Designing a minibinder against an antibiotic biosynthesis monooxygenase

The target is an antibiotic biosynthesis monooxygenase from Desulfobacteraceae.

Target sequence: MKISAVTVRVKKTFVNDFIEASKIHQADTVKEEGNLRFDFLQSLDDPTLFLFYEAYKSQADIEIHRKADSYRSWREAVDPWMSVPRVGVGYRAVAPDEGESFGYP

Starting binder sequence: MSEELRRELGEDEYQPLYNLMRFFFRDYLTKNGVSKADLDAKVDEAMAAIGRGSSGEALRRVAALDPEERRKRLFDQAVKALQ

Co-folded model of the target and the binder:
């Protein structure tokens, strides 16, 4: 199982469009067979700061996600709005344990 | 999208808007049953319809809108053109 947190910061004028486009992206991503979780979060303190909390069954499933036409279309649309490069950090599940119940209920 | 809208926005605003409109049309058309094989052509058709028949003055007014409002108006116009 592969877990990551991806931080995104967007230019202020594009925040609402970024939210709308990324809600579609989130809905598409959670339909992928290899996806366990894809949470899209906005900072309470800074409305331009967002977090994607992601879990996939395997590294191969992450590569499938990144090659999907929907992912590439989303990246092409939103990348010009990013004020800094994306930051991704990998994590290991400590709790809850990895297993059948880690994803959405 | 029209050449007149490109001139009004400038390339720095035009290209991101173009890419975003394509993304939303891909989603819209998929949810309305367009097959993967036909999707690119249908998206191209929708994009070509934006601004068709609009006056230069009308396009200038749209270009002056807040980016979110501008996108939503252009999207709605193109959806109507597909019907």
């Amino acid at each position: 199982m592969k877990i990551s947190a991806v931080t995104v910061r967007v230019k202020k004028t594009f925040v609402n469009d970024f939210i709308e486009a990324s809600k579609i992206h989130q809905a598409d991503t959670v339909k992928e067979e290899g996806n366990l979780r894809f949470d899209f979060l906005q900072s309470l303190d800074d409305p331009t700061l967002f977090l994607f909390y992601e879990a996939y069954k395997s590294q191969a499933d992450i590569e499938i996600h990144r090659k999907a036409d929907s992912y590439r279309s989303w990246r092409e649309a939103v990348d010009p709005w990013m004020s800094v490069p994306r930051v991704g950090v990998g994590y290991r599940a400590v709790a809850p344990d990895e297993g059948e119940s880690f994803g959405y209920p | 999208m029209s050449e007149e809208l490109r001139r009004e926005l400038g390339e720095d605003e035009y290209q991101p808007l173009y890419n975003l409109m394509r993304f939303f049309f891909r989603d819209y058309l998929t949810k309305n049953g367009v097959s993967k094989a036909d999707l690119d052509a249908k998206v191209d058709e929708a994009m070509a319809a934006i601004g068709r028949g609009s006056s230069g003055e009308a396009l200038r007014r749209v270009a002056a809108l807040d980016p979110e409002e501008r996108r939503k108006r252009l999207f709605d116009q193109a959806v109507k053109a597909l019907q």

Every structure and every effect on binding described here is computed, not measured.

Does binding survive P16V+K36H intact? No, it is predicted to weaken relative to the starting binder, our template. In the template, P16 in helix 2 rests against the target's P80, and K36 in helix 3 grazes the target's D69. The mutant has no reliable modelled placement, so we cannot tell whether losing the proline ring or the lysine's charge matters more.

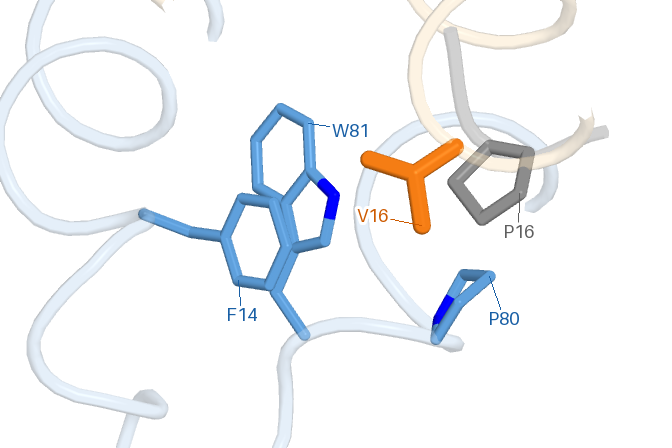
P16V near the target's F14, P80 and W81, with the old side chain gray, the new one orange and target residues blue. The close-ups each come from a single predicted structure, whose polar contacts are dashed; the text follows the consensus of the predictions, so the two can differ.

Does L20Y+F23K+E68M favour or disfavour binding? It is predicted to disfavour it strongly, leaving no convincing complex. The binder's L20 lies against the target's D17 and W81, while its F23 nestles among the target's A21, I24, S73, W74 and A77. In binder helix 5, E68 hydrogen-bonds to the target's N16. Putting a charge into the largely nonpolar site of F23 is a plausible culprit, though it is not tested alone.

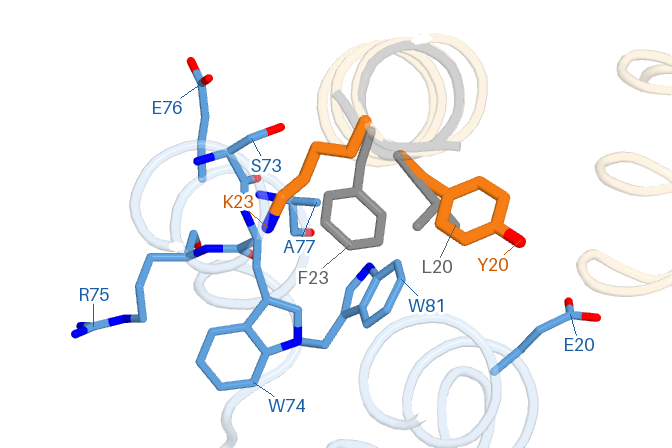
F23K and L20Y laid onto the template's pose, near target residues including E20, W74, A77 and W81.

Is the interaction likely to be reinforced by F24I+R71H? No, it is likely to be badly undermined. The template's F24 covers the target's E20, A21 and I24, and its R71 forms salt bridges with the target's D17 and E20. Histidine is shorter than arginine and mostly uncharged, so it may fail those acids, but the mutant's pose is too uncertain to show this.

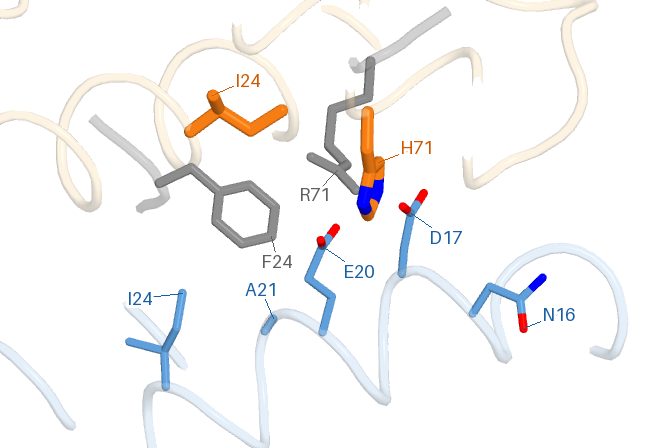
R71H and F24I laid onto the template's pose, near the target's N16, D17, E20, A21 and I24.

Does F24Y+E68D do anything to binding at all? Yes, the prediction is much weaker binding, with no dependable pose. Both replacements look mild: one adds a hydroxyl to the ring beside the target's I24, and the other shortens the acid that reaches the target's N16. The old contacts do not explain so large a loss.

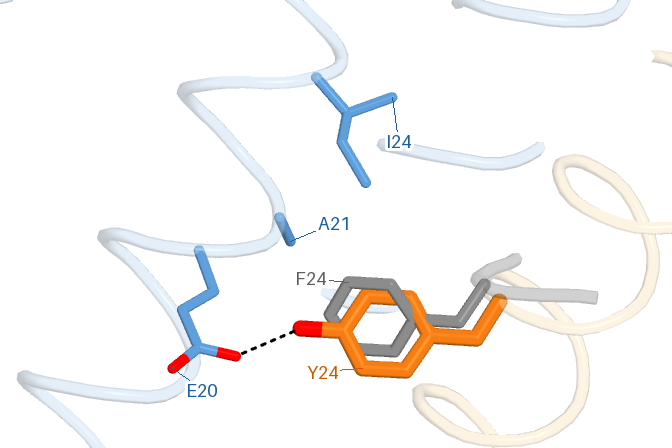
F24Y beside the target's E20, A21 and I24.

Does E13D+L29F give the target a stronger partner than the template? No, a roughly equivalent one is predicted. Both positions lie in binder helix 2, and neither keeps steady contact with the target before or after, which probably explains the indifference. The template stays.

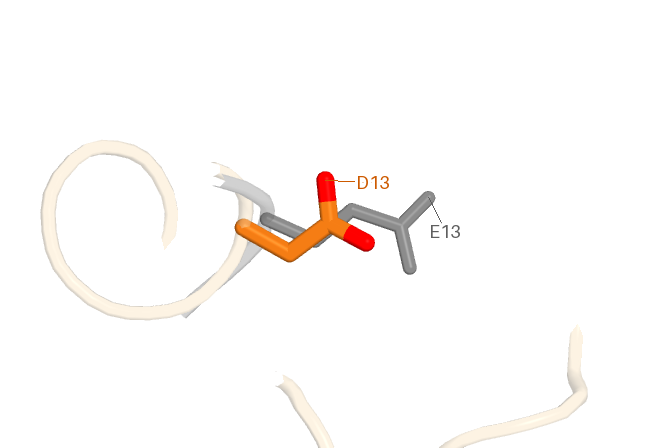
E13D, with no target residue close enough to be drawn.

Does F24Q+P67D compromise binding relative to the template? Yes, the computed loss is large, and the mutant finds no trustworthy placement. Glutamine removes the binder's aromatic contact with the target's E20, A21 and I24. The binder's P67 only brushes the target's D17, but an aspartate there could bring like charges together.

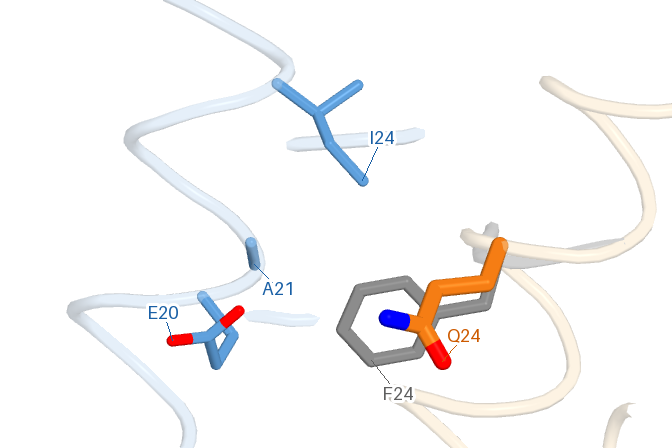
F24Q beside the target's E20, A21 and I24.

Does binding survive R26H+P67V+E68K intact? No, it is expected to weaken. The template's R26 lightly touches the target's D69 and S73, and its P67 is similarly marginal, while E68K reverses the charge of the group bonded to the target's N16. With no credible model of the new complex, the cause remains open.

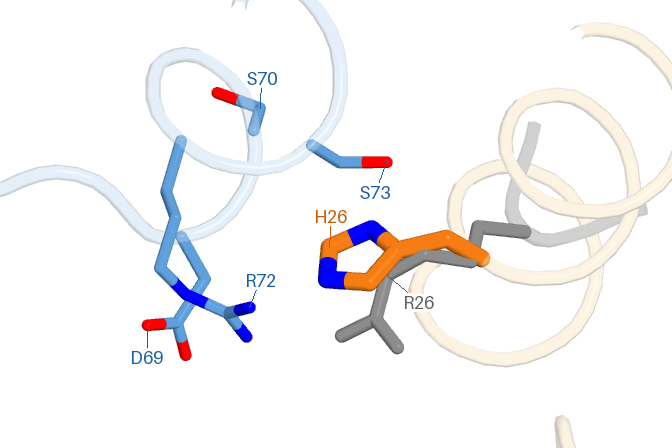
R26H near the target's D69, S70, R72 and S73.

Does L20I+E68K+R71Y favour or disfavour binding? It does neither in the prediction, although the binder shifts. Its I20 keeps the target's W81 and trades D17 for A77. Its K68 and Y71 make no steady contact, so the hydrogen bond and salt bridges from helix 5 disappear. Meanwhile the binder's R26 settles against the target's D69 and S70, and its D40 comes near the like-charged D69. Those helix 5 bonds are apparently dispensable in this other pose, but the template is kept.

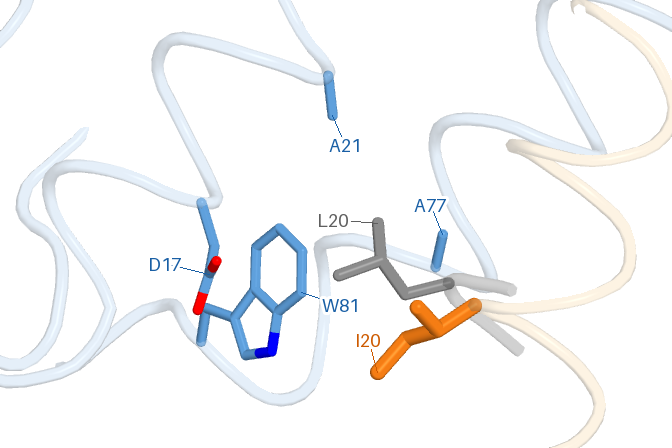
L20I among the target's D17, A21, A77 and W81.

Is the interaction likely to be reinforced by F24A+R71K? No, it is likely to be undermined, and no clear pose emerges. Alanine strips away the binder ring that covers the target's E20, A21 and I24. Lysine keeps the positive charge facing the target's D17 and E20, but that alone is not enough to preserve the modelled complex.

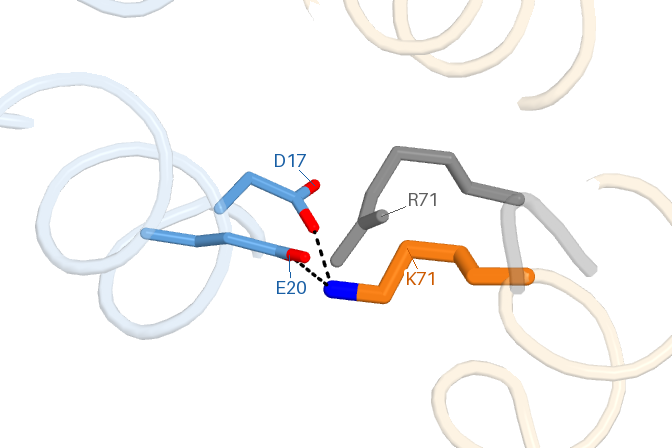
R71K near the target's D17 and E20.

Does D27E+K72Y do anything to binding at all? Yes, it is predicted to weaken it greatly. The binder's D27 leans on the target's I24, close to the like-charged D28, and its K72 just reaches the target's E20. A longer acid might worsen the repulsion while tyrosine removes a helpful charge, but there is no reliable pose to confirm either idea.

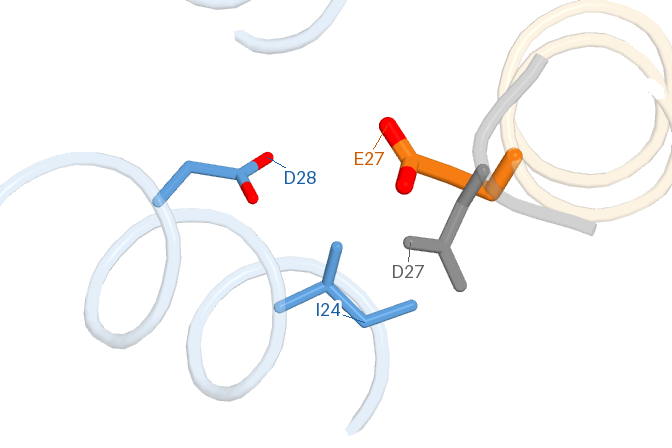
D27E near the target's I24 and D28.

Does P16A+E68D+R71I give the target a stronger partner than the template? No, a far weaker one by computation, with its position unresolved. The replacements alter the binder's contact with the target's P80, shorten its reach toward N16 and remove the charge paired with D17 and E20. These disturbances may add up.

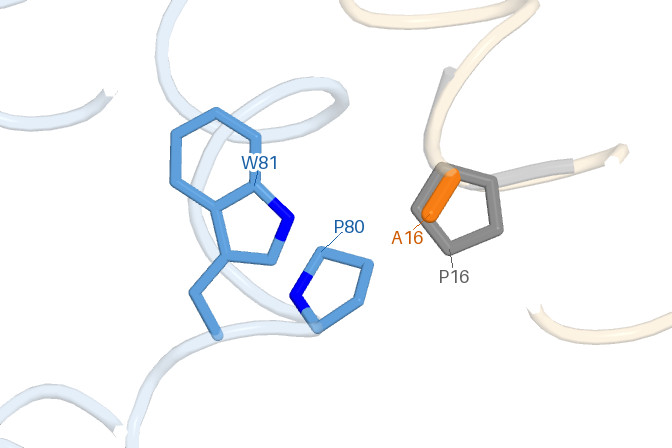
P16A laid onto the template's pose, near the target's P80 and W81.

Does E13R+P16G+N19D compromise binding relative to the template? No, it is a large predicted improvement, and this mutant becomes the template. The pose shifts. The binder's D19 hydrogen-bonds to the target's W81 and lies against it, whereas N19 lay against the target's E76. Tryptophan's ring NH is a natural donor for a carboxylate. The binder's G16 skims the target's F14, D17 and W81, perhaps allowing a closer approach, and its R13 now grazes the target's T13.

Elsewhere, the binder's L20 adds contact with the target's E20 and A21, and its K31 forms a salt bridge with the target's D28. The binder's F24, D27 and R71 give up their packing against the target's A21, I24 and D17, respectively. The gain belongs to the three replacements together.

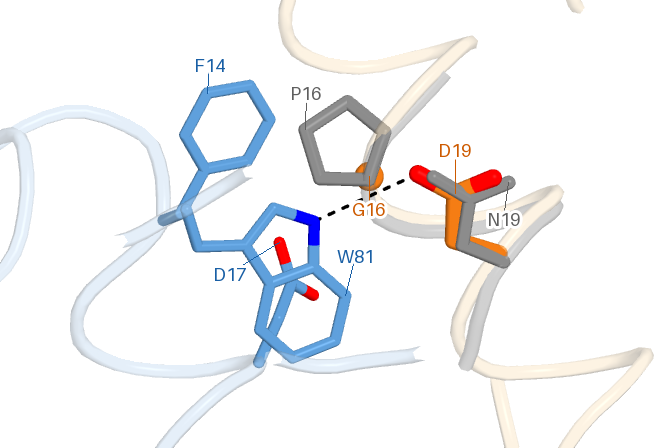
N19D and P16G near the target's F14, D17 and W81, with the old binder laid onto the new pose.

Does binding survive G16K+R26E+D27P intact? No, it is predicted to weaken sharply, without a convincing pose. Lysine may crowd the spot where the binder's G16 approaches the target's F14, D17 and W81. R26E reverses a charge resting against the target's S73. D27P removes an acid near the target's D28, but proline may also distort binder helix 2.

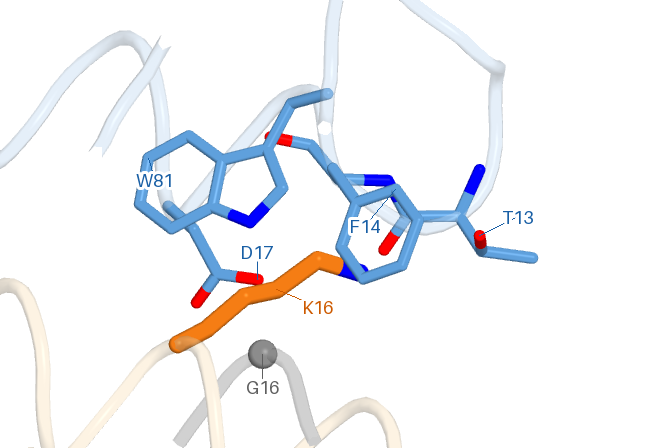
G16K laid onto the template's pose, near the target's T13, F14, D17 and W81.

Does L17H+F23Y favour or disfavour binding? It is predicted to disfavour it heavily, yet the contacts hardly change. The binder's H17 grazes the target's D17 just as leucine did, its Y23 meets the same A21, I24, S73, W74 and A77 as phenylalanine, and its R71 even gains packing against the target's E20. Burying the tyrosine hydroxyl may be costly, but the contacts themselves do not explain the loss.

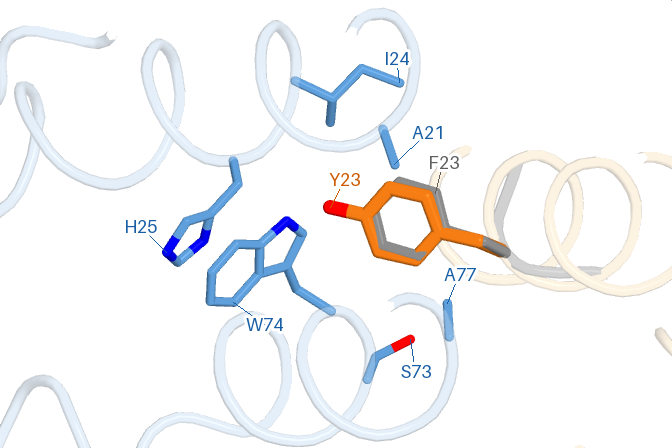
F23Y among the target's A21, I24, H25, S73, W74 and A77.

Is the interaction likely to be reinforced by F24K+R71N? Yes, it is likely to be greatly reinforced, and this mutant becomes the template. The binder's F24 lay against the target's E20 and I24, whereas K24 lies along E20 and forms a salt bridge with it. The binder's N71 hydrogen-bonds to that same glutamate, replacing arginine's salt bridge, and its acidic E68 no longer presses against it.

The target's E20 thus gets a positive partner and a neutral donor while losing a like-charged neighbour, which plausibly explains the gain. The earlier replacements of F24 offered no positive charge, although they were also made in a different template and with other changes.

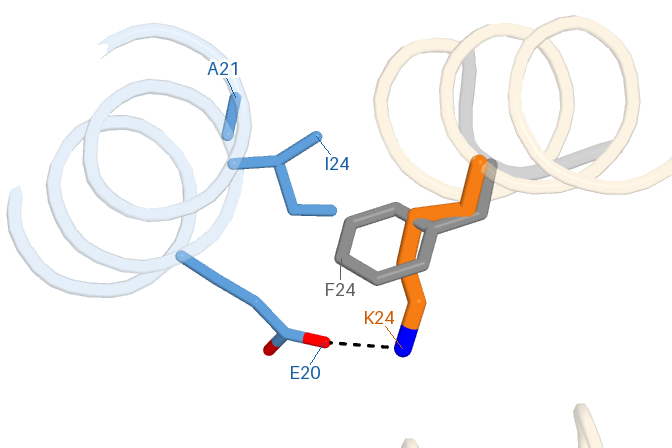
F24K beside the target's E20, A21 and I24.

Does G16R+D19Y+K36R do anything to binding at all? Yes, it is expected to weaken it severely, and the pose becomes uncertain. Arginine adds bulk at the binder's G16, and tyrosine removes the carboxylate bonded to the target's W81. The binder's K36, by now in a salt bridge with the target's D69, keeps its charge as arginine, so the other two replacements seem the likelier causes.

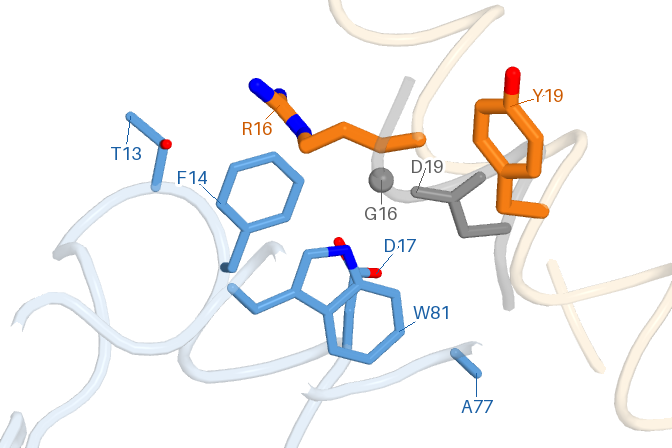
G16R and D19Y near the target's T13, F14, D17, A77 and W81.

Does G16A+L20H give the target a stronger partner than the template? No, a much weaker one is predicted, with no settled placement. The binder's L20 fits among the target's D17, E20, A21 and W81, where a polar ring may sit poorly. Even alanine's methyl might crowd the site of the binder's G16, though the two effects cannot be separated.

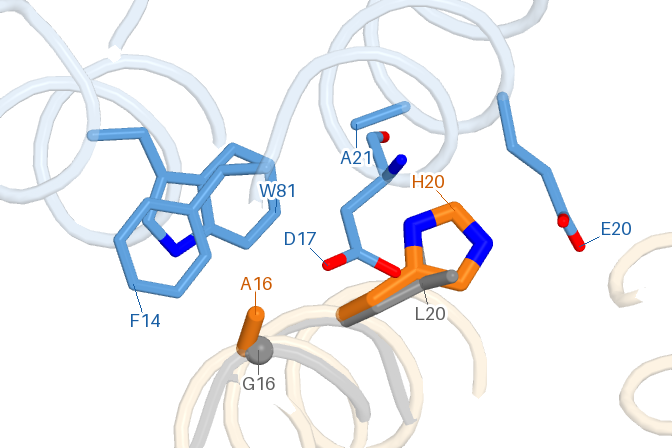
L20H and G16A laid onto the template's pose, near the target's F14, D17, E20, A21 and W81.

Does L20F+F23L+R26L compromise binding relative to the template? Yes, the predicted loss is large, and no reliable complex forms. The binder's side chain beside the target's W81 grows, the one against W74 and A77 shrinks, and the arginine brushing S73 loses its charge. All the new residues are hydrophobic, which suggests that shape matters here as well as oiliness.

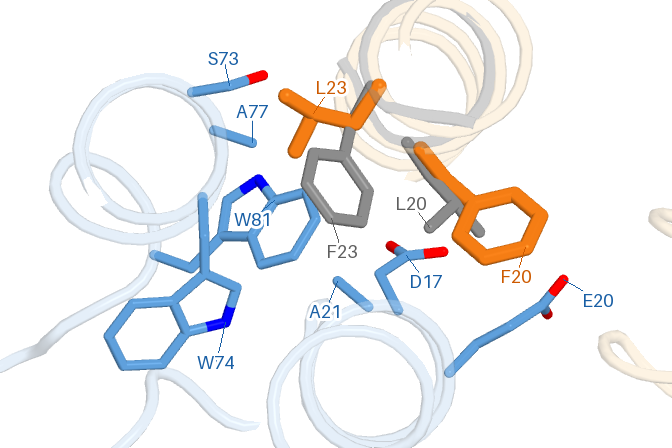
F23L and L20F laid onto the template's pose, near target residues including A21, W74, A77 and W81.

The best design overall carries E13R+P16G+N19D+F24K+R71N. It is predicted to bind far better than the starting binder, with a confidently modelled interface.

Final binder sequence: MSEELRRELGEDRYQGLYDLMRFKFRDYLTKNGVSKADLDAKVDEAMAAIGRGSSGEALRRVAALDPEERNKRLFDQAVKALQ

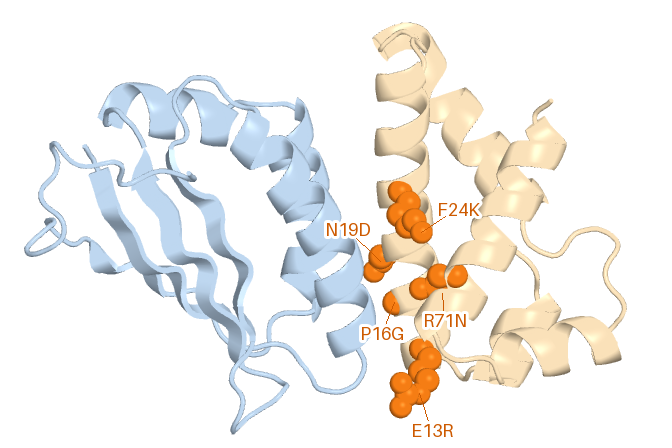
The final complex, with the target pale blue, the binder pale orange and the side chains that differ from the start as orange spheres.

What, then, does this target want from a binder? The predictions favour an interface carried mainly by binder helix 2, with a nonpolar centre: phenylalanine at 23 against the target's A21, I24, S73, W74 and A77, and an aliphatic side chain at 20 beside the target's W81. Leucine is the choice there, although isoleucine is tolerated in one shifted pose. Nearby, they favour glycine at binder position 16, aspartate at 19 to accept a hydrogen bond from W81, and arginine at 13 against the target's T13.

Around that centre, they favour partners for the target's acids: the binder's K24 and N71 for E20, K31 for D28, and K36 for D69. They argue against added bulk at binder position 16, rings at 20, polar or smaller side chains at 23, and an acid pressed against the target's E20. Because every mutant combines replacements, these preferences are inferences from combinations, and they remain to be tested by experiment.